# Designing a minibinder against FlhC

The target is the flagellar transcriptional regulator FlhC from Cupriavidus, or possibly one domain of it. The site mixes aromatic and aliphatic side chains on helices with cysteines and arginines in nearby loops. A binder has to fit this uneven surface while compensating for the water it strips from polar groups.

Target sequence: MKTTAQTAPARSALQDASDTQLAIELIGLGARPQVVEAEVTLSRSRVYRLYRELTGGSPPKGMLPFSADWFVTWRPNAHASYLLSVHEYMQQRAGLPGIRAVLNSYRVYAEHMKANNEECLISFTRFWTLVRFCEGGLLQLSTCPCCGGRFVTHAHEPLASFICTLCQPPSRVRRSVRRETPHATANAPAAVLGNRPPVAMPGFGMVPAL

Starting binder, 78 residues: MSAAEAAERFLKRMIKETKDKKDKKELKKMLKKVKKIKDASPVTIYFFLNFSNYELLEVGATSSEHREMYQIADMVFE

Here is the predicted structure of the unmutated complex.
């Protein structure tokens, strides 16, 4: 009978290297220590040492964001909805597991913001938290009846009350004076649209529209 | 027609219909970007067009214009 001590300390060198590489990537995107510790099996002291080596200082302190409500406010909602749509692609079409889907989605978003010479409205840590809110059933992607786009809503609210922030911005936001072409859509409410099928969110199923 | 070509036609129409000079300038920037990415991979085009729809918020796009851009982006996978 062989003791388990000889196998336990010899945790795969490949797994340890993978966890270290992941921690480096997370820290490089500005992830808070709680995020890194949740995603890798490295000791806390190793995570904090990596922070010092990579950033030259102590990691950011403070609690992670706890409010889901921020993601349903106007501009954060637009950015969160985009991020989650990219995340769905990364998980479901590209087949990326868990945190890899999150990382790659955020990189796409950050590249768009950089190309516009804008800072990211949503930090990596907030995006990581957003994904967990969806997995926990507090938030979901819903389909806007007006434009067919998918956007972040509180879970369990009636679908008829969900018009996205692109279609219903705050009254103080400037809108174009352009008018829609007077065609068959002039008075039609947006029908329940199946044009952009909802993609299953972690913890929520698809809601097909007919 | 391709999703990129459809996006070009859509943006050209929006430019023609837009009176505000600042908004027209932003739409022309978007059109230039679409022309640059027309030979990119389908995934790159899909992500770009979806992000462009959020940029259209800043020029006051209507619900039907947002719907059309989403439909154009979805053409990538049809």
């Amino acid at each position: 009978m062989k003791t388990t001590a000889q196998t336990a300390p010899a945790r795969s060198a490949l797994q340890d290297a993978s966890d270290t590489q992941l921690a480096i990537e997370l820290i490089g995107l500005g992830a808070r220590p709680q995020v890194v510790e949740a995603e890798v099996t490295l000791s806390r002291s190793r995570v904090y040492r990596l922070y010092r080596e990579l950033t030259g200082g102590s990691p950011p302190k403070g609690m992670l964001p706890f409010s889901a409500d921020w993601f349903v406010t106007w501009r954060p909602n637009a950015h969160a909805s985009y991020l989650l749509s990219v995340h769905e692609y990364m998980q479901q079409r590209a087949g990326l597991p868990g945190i890899r889907a999150v990382l790659n989605s955020y990189r796409v978003y950050a590249e768009h913001m950089k190309a516009n010479n804008e800072e990211c409205l949503i930090s990596f840590t907030r995006f990581w938290t957003l994904v967990r809110f969806c997995e926990g059933g507090l938030l979901q992607l819903s389909t806007c009846p007006c434009c067919g786009g998918r956007f972040v809503t509180h879970a369990h609210e009636p679908l008829a009350s969900f018009i996205c922030t692109l279609c219903q911005p705050p009254s103080r936001v400037r809108r174009s004076v352009r008018r829609e072409t007077p065609h068959a859509t002039a008075n039609a409410p947006a029908a329940v649209l199946g044009n952009r099928p909802p993609v299953a969110m972690p913890g929520f199923g698809m809601v097909p529209a007919l | 027609m391709s999703a990129a070509e459809a996006a070009e036609r859509f943006l050209k129409r929006m430019i023609k219909e837009t009176k505000d000079k600042k908004d027209k300038k932003e739409l022309k920037k978007m059109l230039k970007k679409v022309k640059k990415i027309k030979d990119a991979s389908p995934v790159t085009i899909y992500f770009f067009l979806n992000f462009s729809n959020y940029e259209l918020l800043e020029v006051g796009a209507t619900s039907s214009e947002h719907r059309e851009m989403y439909q154009i982006a979805d053409m990538v996978f049809e």

All structures and binding outcomes here come from computation, not experiment. Each step mutates the best binder so far, called the reference, and is compared with it.

## 1. K33Y

Evaluate K33Y: is the predicted binder better, worse or equivalent? Far worse. In the starting design, K33 on binder helix 2 hydrogen bonds to target N116. The variant has no reliable modelled pose, so its contacts are unknown. A rigid ring may be unable to replace the flexible reach of lysine. The starting design remains the reference.

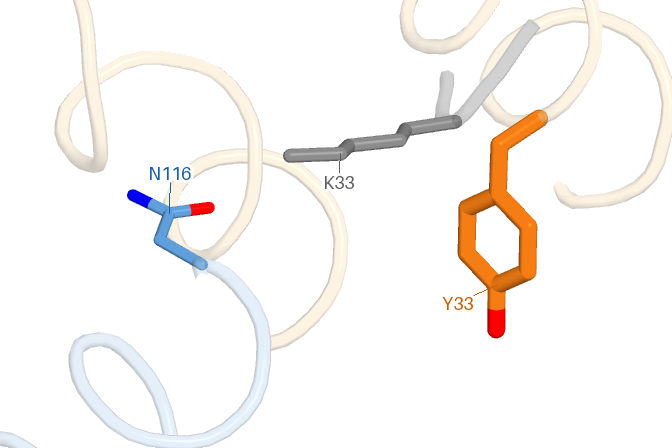
K33Y laid onto the earlier pose near target N116, with the old side chain gray, the new one orange and target residues blue. These views use one predicted model apiece and draw its polar contacts as dashes; the text follows the consensus of the predictions, so the two can differ.

## 2. V43A

Suppose someone swaps in V43A. Is that a predicted upgrade for binding? Yes, a large one. V43 on binder helix 3 rests against target Y89, whereas alanine only grazes target V86, M90 and V108.

The binder also repositions. Its Y46 now lies against target S85 and V86. Its F47 trades a backbone hydrogen bond to target Y82 for packing on that residue, and leaves target Y89 and M90. The smaller side chain probably lets the helix seat more comfortably. V43A becomes the reference.

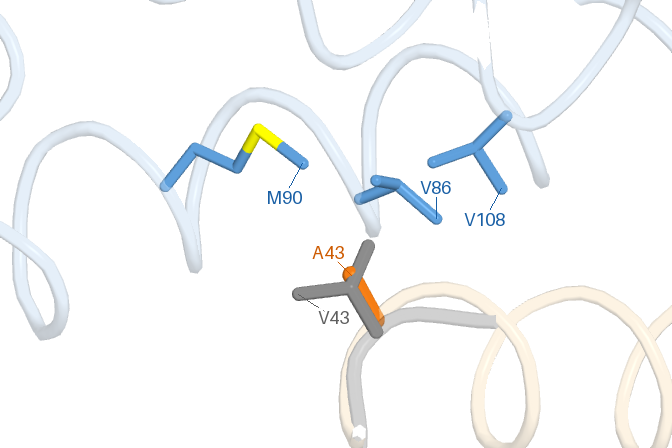
V43A near target V86, M90 and V108, with the old binder laid onto the new pose.

## 3. D23H

Rate D23H for predicted binding: helps, hurts or neutral? Neutral. In the reference, D23 on binder helix 2 forms a salt bridge with target R175. Histidine finds no lasting contact, and the pose moves. The bridge seems to be worth little, as is common for charge pairs exposed to water. The reference stands.

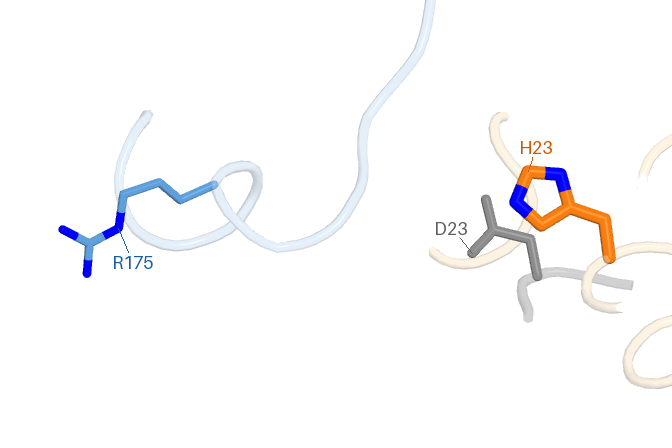
D23H beside target R175.

## 4. T62A/F77M

Does T62A/F77M make a better, worse or equivalent binder in the prediction? A much worse one. Binder T62, in the loop between helices 3 and 4, touches target E180. Binder F77, on helix 4, lies against target Y89 and R93, and hydrogen bonds to R93 through the backbone. The variant cannot be placed with confidence. Either mutation, or both, could be responsible, and neither is kept.

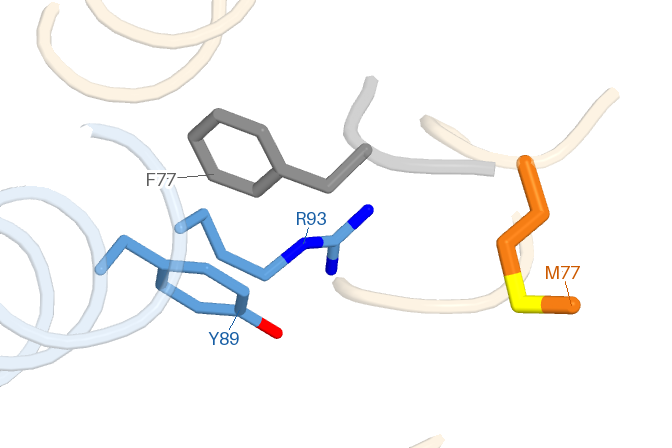
F77M near target Y89 and R93, laid onto the earlier pose.

## 5. Y54I/F77L

Would swapping in Y54I/F77L upgrade predicted binding? Yes, it is an upgrade. On binder helix 3, Y54 contacts target W74, A78 and Y82, and isoleucine retains A78 and Y82. Binder L77 keeps target Y89 and the backbone hydrogen bond to R93, but no longer packs against R93.

Elsewhere, binder A43 settles onto target M90, binder N50 loses a backbone hydrogen bond to target Y82, and binder H66 and Y70 leave target L166. Compact aliphatic side chains may fit better than the rings, though the credit cannot be divided. Both join V43A in the new reference.

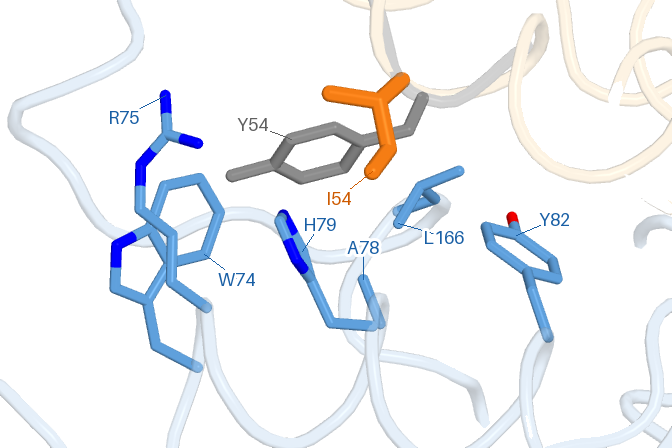
Y54I among target W74, R75, A78, H79, Y82 and L166.

## 6. I54S

Is I54S predicted to help, hurt or do neither? It hurts badly. Binder I54 covers target A78 and Y82, and with serine no dependable pose emerges. A small polar side chain probably leaves this nonpolar patch unfilled. I54 stays.

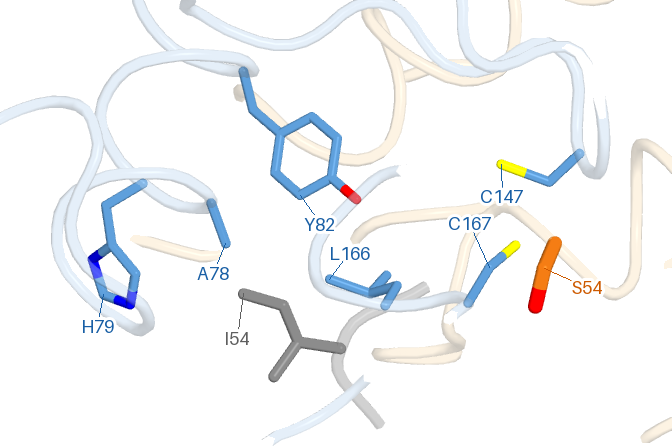
I54S laid onto the earlier pose, near target A78, H79, Y82, C147, L166 and C167.

## 7. N53D/L57Y

Evaluate N53D/L57Y: better, worse or equivalent in predicted binding? Far worse. Both positions are on binder helix 3. N53 brushes target Y82 and L166, while aspartate brushes target R175. L57 nestles against target L166, P169 and V173, while tyrosine holds no steady contact.

The pose changes, and binder D23 forms a salt bridge with target R175. Binder A43, S63 and R67 lose their links to target M90, C146 and P145, respectively. The added charge or the larger ring could be the cause. Both are discarded.

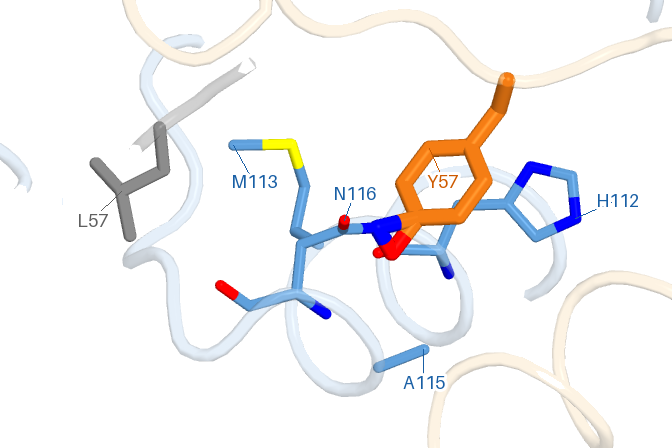
L57Y with target H112, M113, A115 and N116, the old binder laid onto the new pose.

## 8. R67Y/L77E

Suppose R67Y/L77E goes in. Is an upgrade predicted? No, more of a wash. On binder helix 4, R67 hydrogen bonds to the backbone of target P145 and C146 and leans on C147. Tyrosine keeps only the C147 contact, and binder S63 now reaches C147 too. Binder E77 just skims target Y89 and R93, which leucine engages. The lost interactions seem dispensable or are offset. The reference is unchanged.

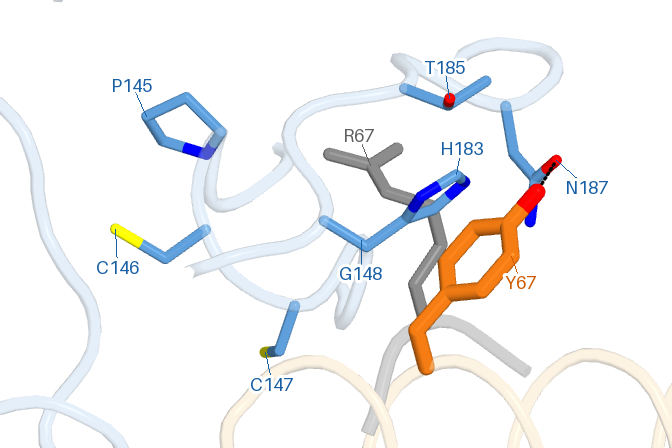
R67Y with target P145, C146, C147, G148, H183, T185 and N187.

## 9. T62I

Rate T62I: does the prediction say helps, hurts or neutral? Hurts, by a wide margin. Binder T62 now makes only glancing contact with target R179, yet the isoleucine variant has no trustworthy pose. Contacts do not explain this. Threonine's hydroxyl may support the binder's own loop, which would also fit step 4. T62 stays.

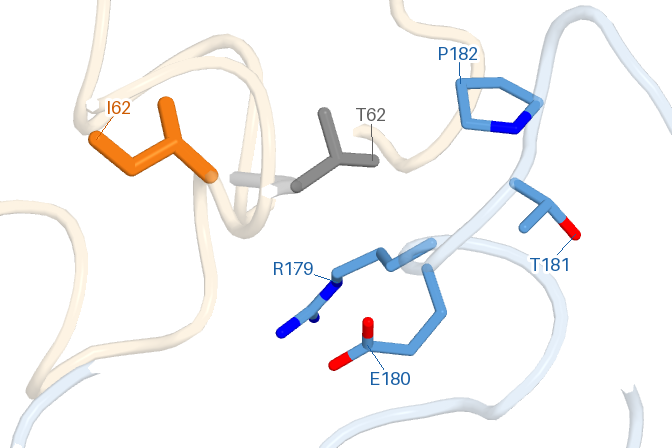
T62I laid onto the earlier pose, near target R179, E180, T181 and P182.

## 10. F47I

Is the F47I binder predicted to be better, worse or equivalent? Worse. F47 on binder helix 3 sits among target Y82, V86, V108, Y109 and H112. Isoleucine packs only against V86 and makes a backbone hydrogen bond to Y82. The pose slips, and binder A43 leaves target M90. A shorter, branched side chain apparently cannot span this pocket as the flat ring does. F47 stays.

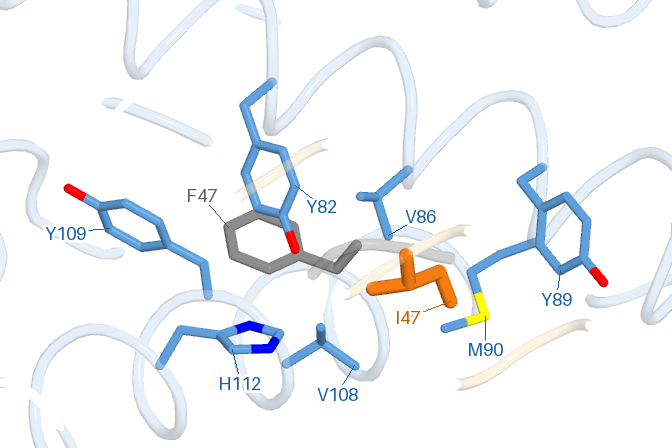
F47I among target Y82, V86, Y89, M90, V108, Y109 and H112.

## 11. E58W

Would E58W be an upgrade for predicted binding? No, it comes out about even. E58 on binder helix 3 hardly meets target R75. Tryptophan spreads over target V173, R174 and R175, with a backbone-to-backbone hydrogen bond to target S176. This stretch of target may be flexible enough that holding it costs as much as it returns. The mutation is not kept.

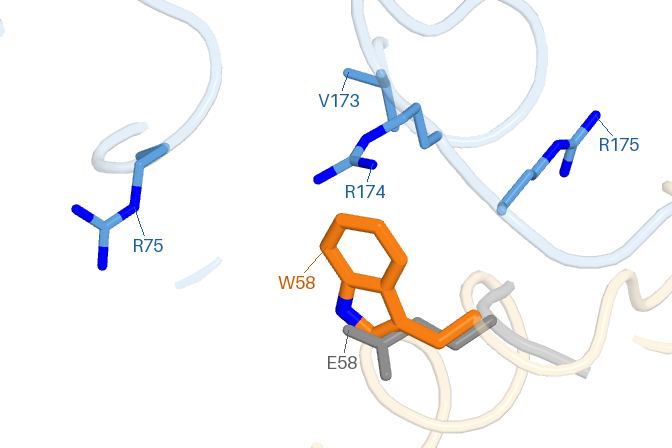
E58W near target R75, V173, R174 and R175.

## 12. Y46F

Does Y46F help, hurt or leave predicted binding alone? It is neutral. At this position on binder helix 3, both rings lie against target S85, V86 and Y89. The hydroxyl therefore appears to contribute little. The reference keeps Y46.

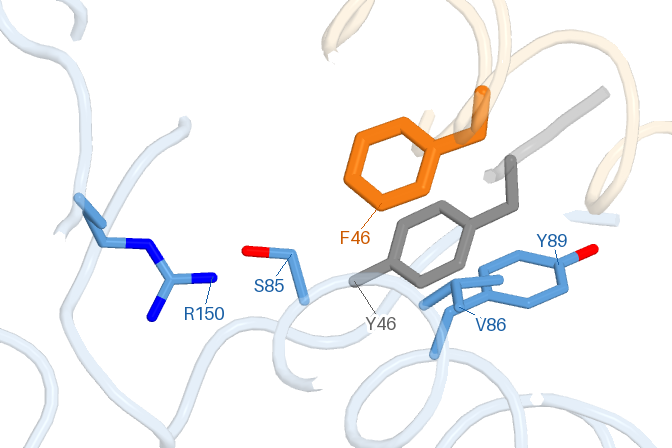
Y46F with target S85, V86, Y89 and R150.

## 13. R67Y

Evaluate R67Y alone: a better, worse or equivalent predicted binder? Equivalent. As in step 8, binder Y67 keeps the contact with target C147 and gives up the hydrogen bonds to the backbone of target P145 and C146. Those bonds look optional, and the comparison suggests that L77E had little effect in that pair. R67 stays.

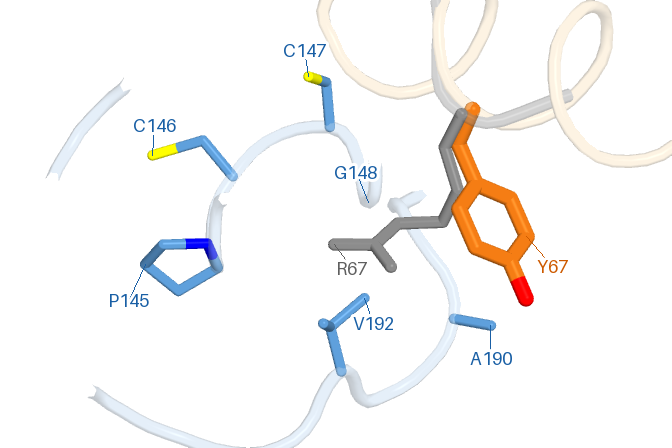
R67Y with target P145, C146, C147, G148, A190 and V192.

## 14. N53D

Suppose N53D is swapped in by itself. Is that a predicted upgrade? No, a steep downgrade. Binder N53 only brushes target Y82 and L166, but with aspartate the complex has no convincing pose. Asparagine and aspartate are nearly the same shape, so the cost may come from stripping water off a charge beside nonpolar surface. This mutation could account for step 7 on its own, leaving the effect of L57Y unknown. N53 stays.

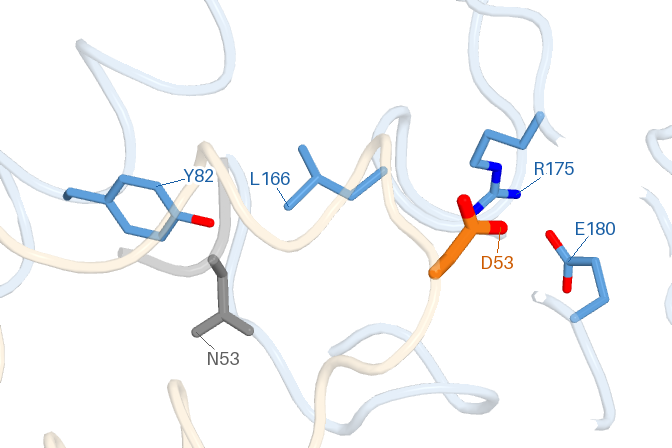
N53D laid onto the earlier pose, near target Y82, L166, R175 and E180.

## 15. I54L/Y70N

Rate I54L/Y70N for predicted binding: helps, hurts or neutral? Neutral. Binder L54 covers target A78 and Y82 as isoleucine does. Y70 on binder helix 4 hydrogen bonds to target Y82 and packs against Y82, C147, G149 and F151. Asparagine replaces all this with a hydrogen bond to the backbone of target C147. Binder N53 and H66 close in on target L166, perhaps making up for the missing ring. The reference holds.

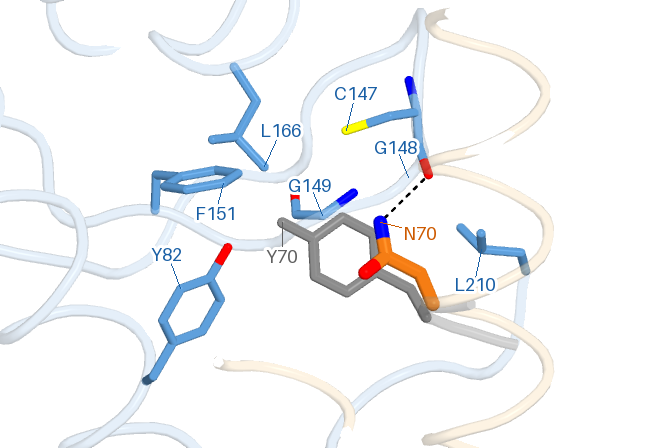
Y70N with target Y82, C147, G148, G149, F151, L166 and L210.

## 16. F47Y/Y70L

Is F47Y/Y70L predicted to bind better, worse or equivalently? Much worse. Binder Y47 touches the same target residues as phenylalanine, while binder L70 retains only target C147 and loses the hydrogen bond to Y82. Binder N50 gains a backbone hydrogen bond to target Y82, and binder N53 packs on target L166. Binder Y46 leaves target Y89, and binder R67 releases target P145.

Burying a hydroxyl at 47 may be costly, or leucine at 70 may lack the hydrogen bonding that tyrosine and asparagine offer. The pair cannot separate these explanations, and it is dropped.

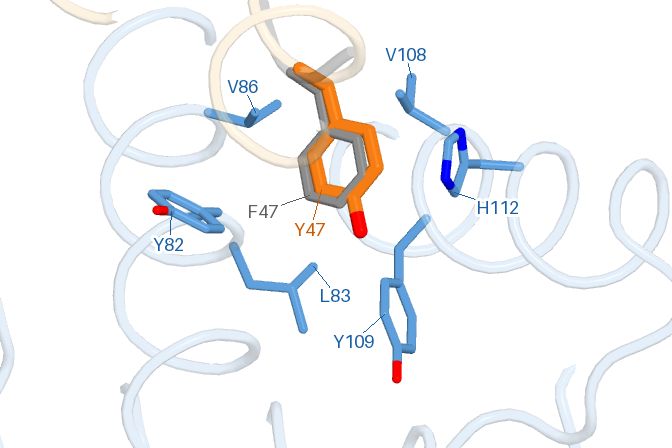
F47Y among target Y82, L83, V86, V108, Y109 and H112.

## 17. G60Q

Would swapping in G60Q upgrade predicted binding? No, it is a large downgrade. G60, in the binder loop after helix 3, only grazes target R179, and the glutamine variant gives no reliable pose. So light a contact explains little. The turn may need backbone angles that glycine adopts most easily. G60 stays.

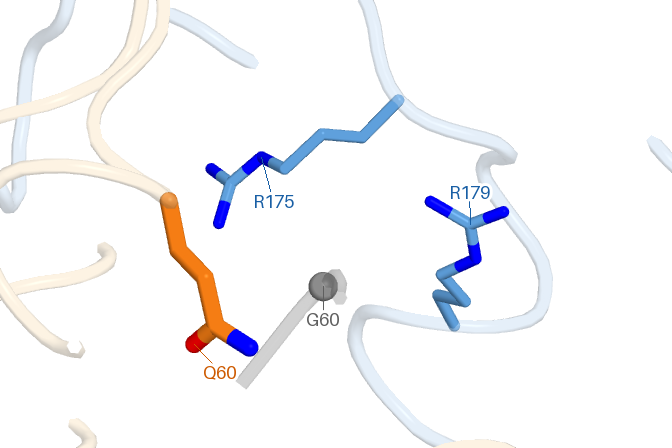
G60Q laid onto the earlier pose, near target R175 and R179.

## What this target wants from a binder

The best design is the reference from step 5, V43A/Y54I/F77L. It is predicted to bind far better than the start, with a confidently modelled interface.

Final binder: MSAAEAAERFLKRMIKETKDKKDKKELKKMLKKVKKIKDASPATIYFFLNFSNIELLEVGATSSEHREMYQIADMVLE

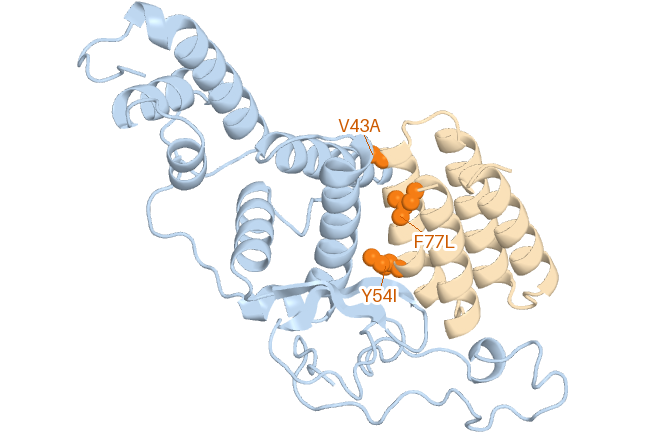
The final complex, with the target pale blue, the binder pale orange and side chains that differ from the start as orange spheres.

The predictions favor a largely nonpolar face on binder helix 3. They prefer small alanine at 43, against target Y89 and M90, and phenylalanine at 47, in the pocket lined by target Y82, V86, V108, Y109 and H112. Either aromatic ring tried at 46 serves. Position 54 suits isoleucine, and probably leucine, over target A78 and Y82. Binder F51 and L57 extend this face in the model, though neither is tested alone.

Binder helix 4 appears more tolerant. Position 67 accepts arginine or tyrosine against target C147, and the best design has tyrosine at 70 and leucine at 77, each replaceable in at least one paired mutation.

The predictions also favor keeping binder K33, which hydrogen bonds to target N116, and the loop residues G60 and T62. They disfavor isoleucine at 47, an acid at 53, serine at 54 and the F47Y/Y70L pair. Extra contact with the target loop around R175 brings no predicted gain.